# Fitting a minibinder to a plasmid replication protein

How does a small helical protein grip a surface made largely of loops? The site on this plasmid replication protein mixes greasy side chains and aromatic rings with charges and exposed backbone. A binder has to cover the nonpolar patches while accommodating the polar groups beside them, which give up favorable contacts with water when buried.

Target sequence: MIKKRNWGAVIYPESAPVDWIDILKIKGITFAVSPLHDKDLDNGSNGTQLKKAHYHIIMCFDGPVTDKTVNDLLHSLNQPIGIPLESVRGYYRYFTHKDNPEKYQYDEKEIRLFNGFDVSDVLNGFEVYQHMKEIQNLIIENDIIEYCDLIDYLLINDYGELWNVACSHTLFFNSYITSKRHAYEKSLK

Starting binder, 67 residues: RSAEEFREMLEEARRLLDGGDFKQAYKALVELREMLDDADDDGDDEEIEALKAAVMELLIELAARYQ

Structure prediction before any mutation:
């Protein structure tokens, strides 16, 4: 018997229920979903064939749960057994192959976070600053003039990491957007 | 507790996985991962970190094959 708070899993959309994300959301499970891994090479083929398309997910529970509990859930979704995790950061970085430069590098903006998945457990301070700069660039590139428009933009595009960073830095981004709008209004006279 | 002992455990887990002994391989990899985590909580031993990464790769491969 293995008991952990955090569990990794592989989800094959080909065999999963169409609404598998909603099933996990309704169950109240805190979880993160990787970009779709549809460009991973099958090492057994000398890199000539692609692996079946899949997601990686991390599920975080309020307290330790057994492998039976997790595997019963995953089997109900017709998916493989779970991977017990002590720390989530390593598997989270695997979502994009950040520490595996020899593999295809997926875009971290495609990571989706659900039911309060806390980016502070997976991003360090330098990475948060990098995300803040990217949000600032999106504000400029999309001419965002209201904080609610920023949050809606990030939500509609499913930018889970950026949405979480923007939500946790409300005062900064609201002040920045307000100042930017004020400067633009002055330029119109 | 030596890095050589960990490498031998990893090779045994690899043999179990390649031989299709998925339940035994899974148990071995989980136990090895916990031993590696105990050996280097801070993640400042490069050899132990490389072993942790290798164990994670095998666990992902096993989960994909064991249904």
């Amino acid at each position: 018997m293995i008991k952990k708070r955090n569990w990794g899993a592989v989800i094959y959309p080909e065999s999963a229920p169409v609404d598998w994300i909603d099933i996990l959301k309704i169950k109240g499970i805190t979880f993160a979903v990787s970009p779709l891994h549809d460009k991973d090479l099958d090492n057994g083929s000398n890199g000539t064939q692609l692996k079946k398309a899949h997601y990686h997910i991390i599920m975080c529970f309020d307290g330790p749960v057994t492998d039976k509990t997790v595997n019963d859930l995953l089997h109900s979704l017709n998916q493989p057994i779970g991977i017990p995790l002590e720390s989530v950061r390593g598997y989270y970085r695997y979502f994009t192959h950040k520490d595996n430069p020899e593999k295809y590098q997926y875009d971290e903006k495609e990571i989706r976070l659900f039911n309060g998945f806390d980016v502070s457990d997976v991003l360090n301070g330098f990475e948060v600053y990098q995300h803040m700069k990217e949000i600032q660039n999106l504000i400029i590139e999309n001419d965002i003039i209201e904080y609610c428009d920023l949050i809606d933009y990030l939500l509609i595009n499913d930018y889970g990491e950026l949405w979480n960073v923007a939500c946790s830095h409300t005062l900064f981004f609201n002040s920045y957007i307000t100042s930017k709008r004020h400067a633009y209004e002055k330029s119109l006279k | 507790r030596s890095a050589e002992e960990f490498r031998e455990m990893l090779e045994e887990a690899r043999r179990l996985l390649d031989g299709g002994d998925f339940k035994q391989a899974y148990k071995a990899l989980v136990e090895l991962r916990e031993m590696l985590d105990d050996a280097d909580d801070d993640g400042d031993d490069e050899e132990i970190e490389a072993l942790k990464a290798a164990v994670m790769e095998l666990l992902i491969e096993l989960a994909a094959r064991y249904q």

All structures and binding effects described here are inferred by computation, and none is an experimental observation.

In the starting model, the binder's second helix lays Y26 and V30 against target I2 and P84, while binder E34 pairs with target K4. The third helix brings M56, E57, L59, I60 and A63 to a surface that includes target I83, Y91 and Y94. The binder's tail, Y66 and Q67, reaches target I81 and P80.

Each trial is compared with the baseline, the best design up to that point.

## Trial 1: L59I/A63L

Together, L59I and A63L in the third helix have a neutral predicted effect, so the baseline stays. Isoleucine at 59 rests on target I83 as leucine does, and the larger side chain at 63 reaches target I81 as well as I83. Elsewhere, binder E57 gains a salt bridge to target K51, but Y26 loses target I2 and P84, and I60 loses target Y91. The gains and losses may simply cancel.

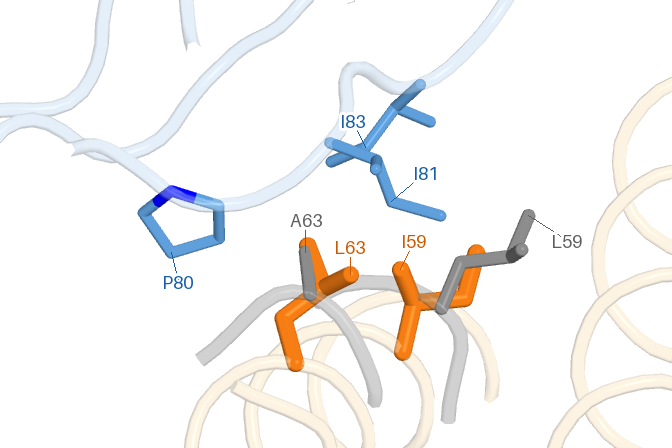
L59I/A63L beside target P80, I81 and I83, with old side chains in gray, new ones in orange and target residues in blue. Each close-up shows one of several predicted models, with close polar atoms joined by dashes; some don't hold up in repeat predictions, and the text doesn't count them.

## Trial 2: E57M

E57M is predicted to destabilize the complex and is dropped. In the baseline, this third-helix glutamate lies against target Y94, hydrogen-bonds to N100 and forms a salt bridge with K103. Methionine has comparable reach but no carboxylate, so losing the polar interactions is a plausible cause. The variant cannot be placed reliably on the target, which leaves its own contacts unknown.

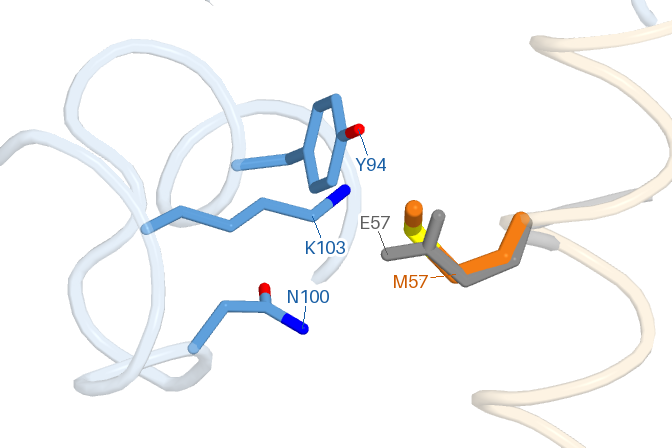
E57M laid onto the earlier design's pose, with target Y94, N100 and K103.

## Trial 3: L59F

With L59F, predicted binding is essentially unchanged, and leucine stays. The ring keeps the contact with target I83 and extends to P84. Meanwhile, binder V30 loses its contact with target P84, and Y26 loses its hydrogen bond to the backbone of target G82. An aromatic seems to fit here, but only by trading one interaction for another.

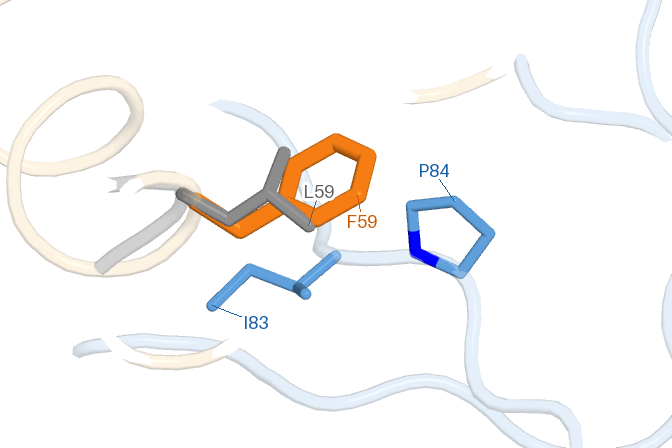
L59F with target I83 and P84.

## Trial 4: E57S/I60T

The predicted effect of E57S/I60T is negative, and neither replacement is kept. Both shorten a side chain on the third helix. Serine cannot supply the charge that pairs with target K103, and threonine offers less nonpolar surface than the isoleucine lying against target H56, Y91 and Y94. With no dependable model of the bound variant, either change or both could be responsible.

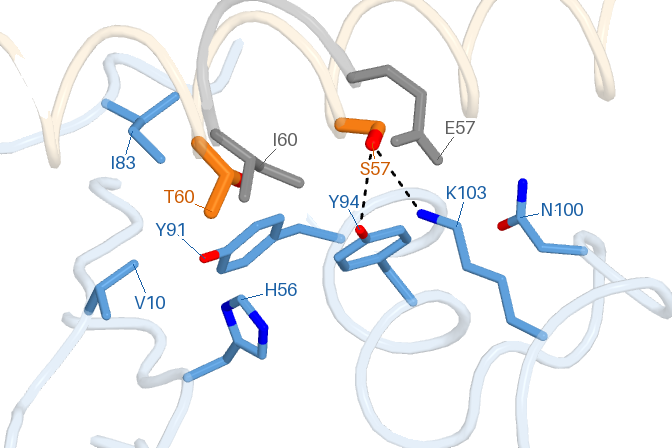
E57S/I60T with nearby target residues, including H56, Y91, Y94, N100 and K103.

## Trial 5: R33Q

R33Q is predicted to stabilize the complex greatly, and it enters the baseline. The arginine, on the second helix, makes no consistent contact with the target. Glutamine hydrogen-bonds to the backbone of target P84 and E86 and also rests against E86.

A loop often leaves backbone groups without partners, and a glutamine amide can both donate and accept hydrogen bonds. That match probably explains the gain, which comes even though binder D37 now sits near the like charge of target E86.

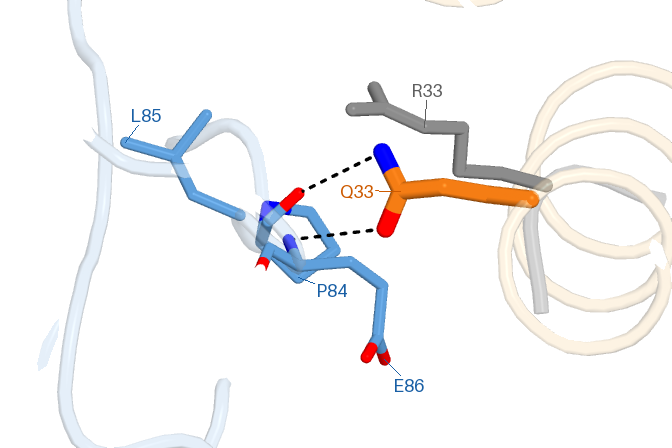
R33Q beside target P84, L85 and E86.

## Trial 6: I60Y

I60Y is expected to hurt badly, so the baseline is unchanged. Here the isoleucine nestles among target H56, I83, Y91 and Y94. Tyrosine is longer, flatter and tipped with a hydroxyl, and it may not fit that space. Crowding is only a guess, because the variant's position on the target is uncertain.

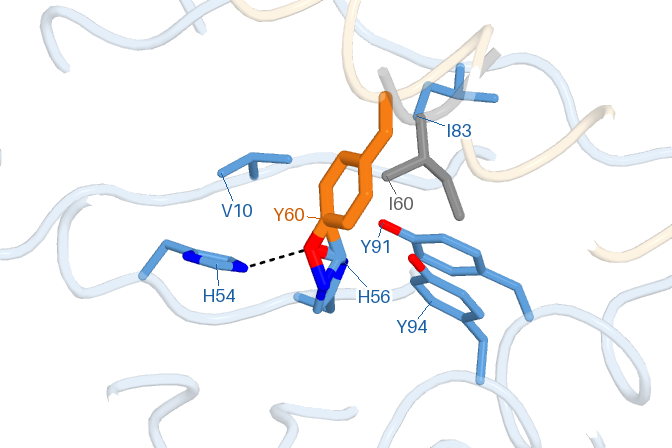
I60Y with surrounding target residues, including H56, I83, Y91 and Y94.

## Trial 7: I60N

The predicted effect of I60N is strongly negative, and it is set aside. Asparagine hydrogen-bonds to target H56 and Y91 and still touches Y91 and Y94, but the contact with I83 disappears. New hydrogen bonds need not be a net gain, since an amide already makes good ones with water. Together with the tyrosine result, this suggests a need for a compact, nonpolar side chain.

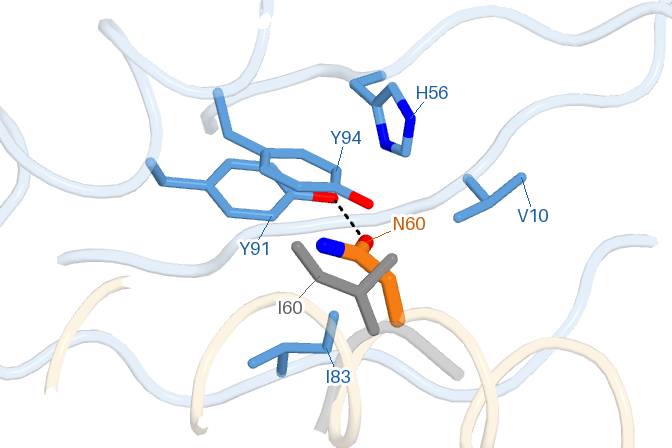
I60N among target V10, H56, I83, Y91 and Y94.

## Trial 8: Y66Q

Y66Q, in the binder's tail, is expected to help and is carried forward. Tyrosine simply leans on target I81. Glutamine keeps that contact, and its backbone now hydrogen-bonds to the backbone of I81. Next door, binder Q67 gains a hydrogen bond to the backbone of target N78 and a contact with Q79. Since the new bond at 66 does not use the side chain, the benefit may come from letting the tail settle along the target loop.

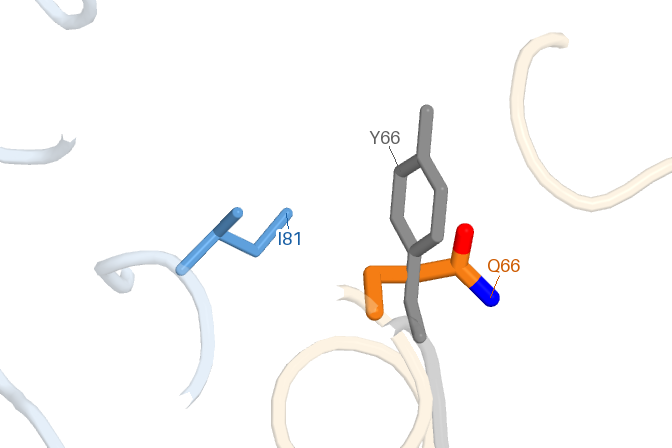
Y66Q next to target I81.

## Trial 9: D37L

D37L is predicted to destabilize the complex severely, and the baseline keeps aspartate. This second-helix residue touches target E86, placing like charges close together. Leucine removes that apparent repulsion and still touches E86, so the contacts do not explain the result. Relieving an awkward charge pair is evidently no guarantee of improvement.

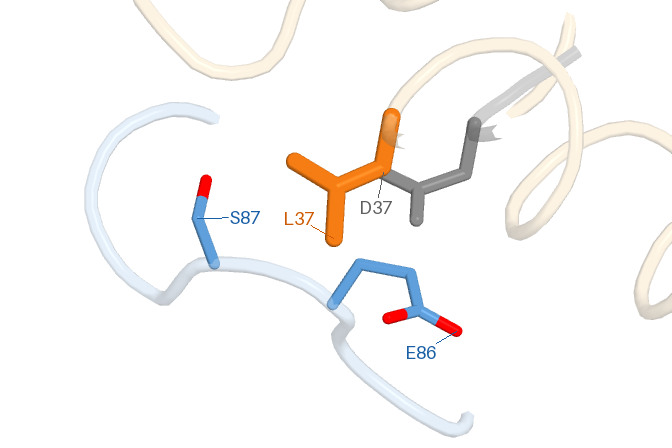
D37L with target E86 and S87.

## Trial 10: A53G/I60N

A53G/I60N is expected to hurt substantially and is not adopted. Binder A53 has no regular contact with the target, though glycine there could loosen the third helix. At 60, the replacement removes an isoleucine that meets target I83, Y91 and Y94. No trustworthy bound arrangement emerges. I60N alone already carries a large predicted penalty, so this trial says little about the glycine.

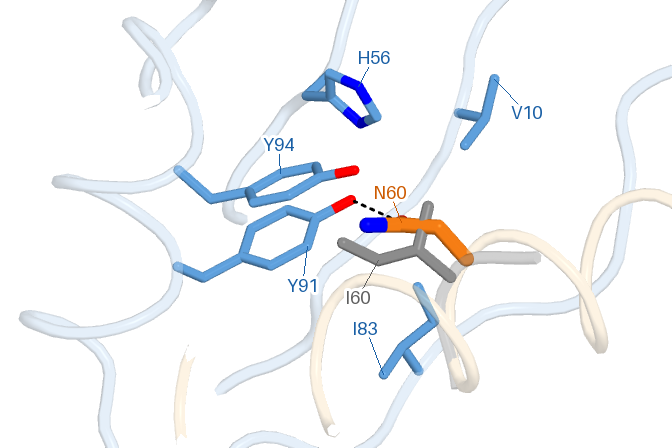
The I60N replacement of this pair, with target V10, H56, I83, Y91 and Y94.

## Trial 11: Q67R

Q67R makes no appreciable difference to predicted binding, and glutamine remains. At the binder's last position, arginine keeps the hydrogen bond to the backbone of target N78 and the contacts with Q79 and P80. It gives up glutamine's additional bond to N78 at no evident cost. Either long, polar side chain appears to serve.

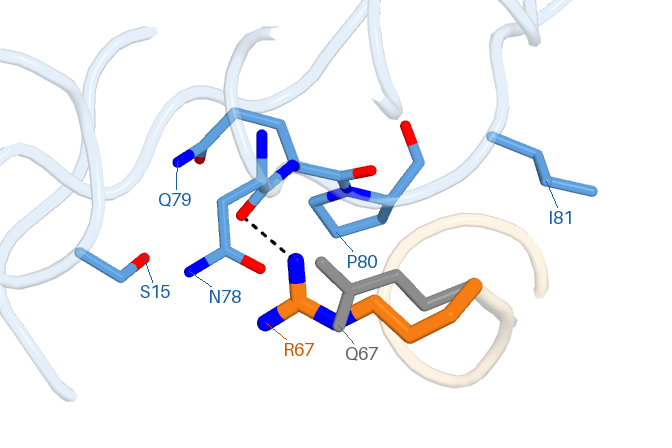
Q67R with nearby target residues, including N78, Q79 and P80.

## Trial 12: R14Q/D37F

The predicted effect of R14Q/D37F is positive, and both replacements join the baseline. Position 14, on the first helix, has no lasting target contact before or after. At 37, phenylalanine removes the negative charge beside target E86 and lies against both E86 and S87, while binder Y26 loses contact with target P84.

Charge removal alone is an unlikely explanation, given how leucine fares. A broad ring may cover this stretch of loop better, but neither replacement is tested alone, so the credit belongs to the pair.

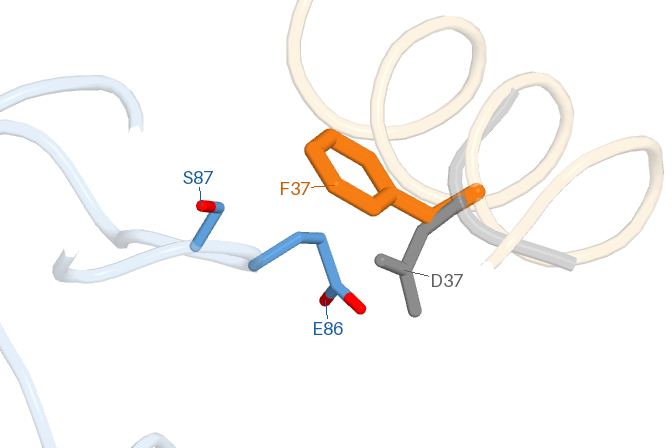
The D37F replacement of this pair, beside target E86 and S87.

## Trial 13: M56F

M56F is predicted to destabilize the complex sharply and is discarded. The third-helix methionine touches target L85 and Y91. Phenylalanine keeps both and adds G90, and binder E49 gains a salt bridge to target R93.

On the second helix, however, Y26 regains target P84 but loses I81 and its hydrogen bond to the G82 backbone, and V30 loses target I2. The rigid ring may shift the binder where flexible methionine can adapt.

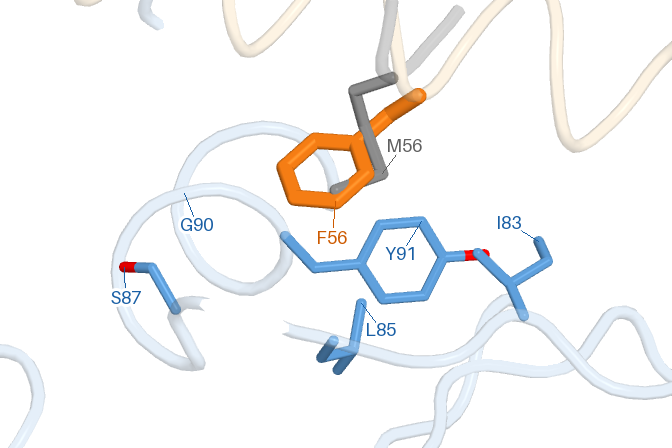
M56F with target I83, L85, S87, G90 and Y91.

## Trial 14: M56F/Q66W

Combining M56F with Q66W has a strongly negative predicted effect, and the baseline stands. This time the ring at 56 touches target G90 and Y91 but loses L85. Tryptophan at 66 leans on target I81 without the backbone hydrogen bond, much as tyrosine does, and binder Q67 loses target Q79. M56F could account for the decline by itself, so the tryptophan's share is unclear.

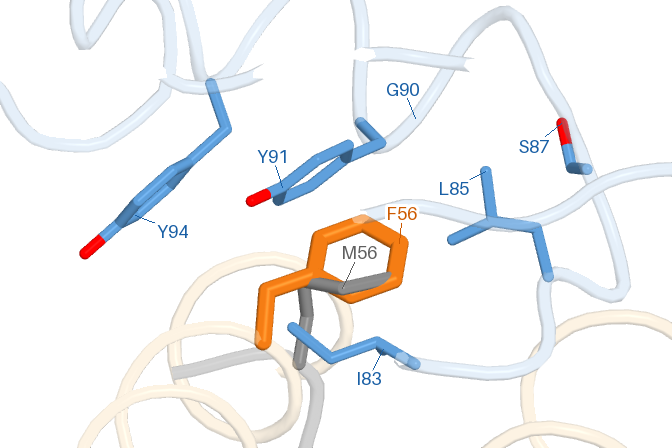
The M56F replacement of this pair, with nearby target residues including L85, G90 and Y91.

## Trial 15: D41P

D41P is expected neither to help nor to hurt, and it is not retained. The position lies in the loop between the binder's second and third helices, where neither residue engages the target. Proline restricts the backbone, but any stiffening brings no evident benefit.

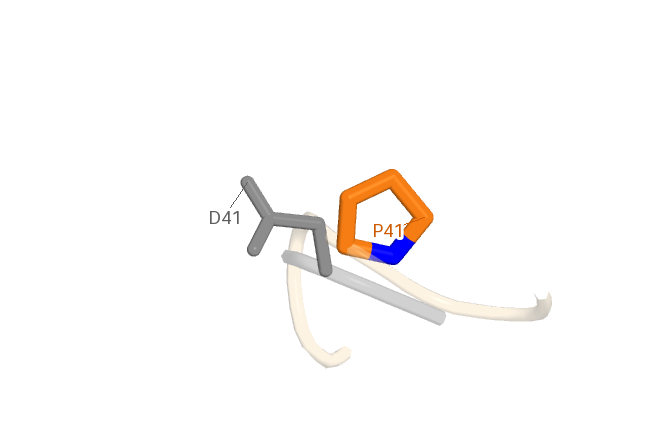
D41P, with no target residue close enough to be drawn.

## Trial 16: I60N

On the current baseline, I60N is expected to hurt greatly, and isoleucine stays. Asparagine hydrogen-bonds to target Y91 and touches H56, Y91 and Y94, but again loses I83. The tail also suffers: Q66 loses its backbone bond to target I81, and Q67 loses target Q79. Binder A63 loses target I81 too. The improvements made elsewhere do not appear to make an amide acceptable here.

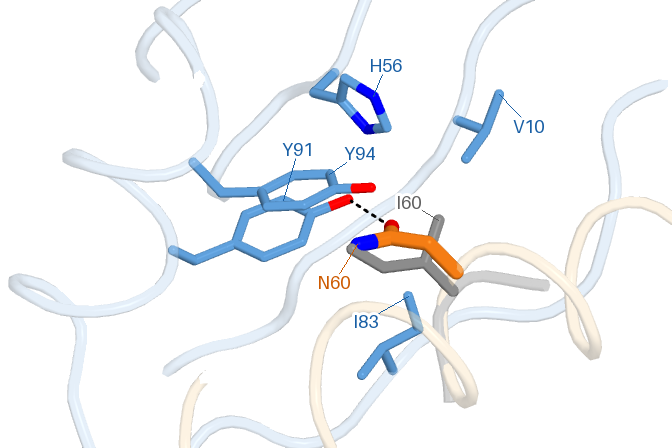
I60N with target V10, H56, I83, Y91 and Y94.

## The resulting design

The best design overall carries R14Q/R33Q/D37F/Y66Q. It is predicted to bind far better than the starting binder, and its interface is modelled with confidence.

Final sequence: RSAEEFREMLEEAQRLLDGGDFKQAYKALVELQEMLFDADDDGDDEEIEALKAAVMELLIELAARQQ

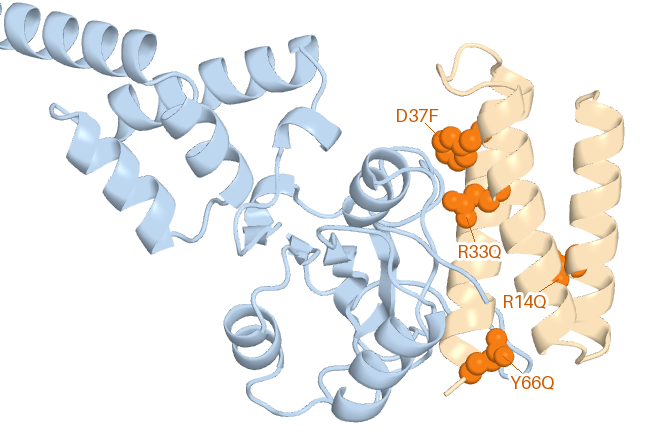
The whole final complex, with the target in pale blue, the binder in pale orange and side chains that differ from the start as orange spheres.

## What this target wants from a binder

On the binder's third helix, the predictions favor compact, nonpolar isoleucine at 60, against target I83, Y91 and Y94, and flexible methionine at 56, against target L85 and Y91. Glutamate is favored at 57, where it pairs with target K103. Positions 59 and 63 seem more tolerant of other nonpolar side chains.

Along the target's loop from N78 to S87, the predictions reward hydrogen bonds to the backbone. Binder Q33 supplies them through its side chain and Q66 through its own backbone, while position 67 accepts glutamine or arginine. Phenylalanine at 37, covering target E86 and S87, is favored in company with R14Q. Binder Y26, V30 and E34 complete the modelled interface, reaching target I2, K4 and the same loop, though no trial replaces them.

The predictions argue against tyrosine or asparagine at 60, phenylalanine at 56, leucine at 37 and loss of the carboxylate at 57. They also caution against judging a replacement by its new contacts alone, since a local gain can come with a loss elsewhere on the interface.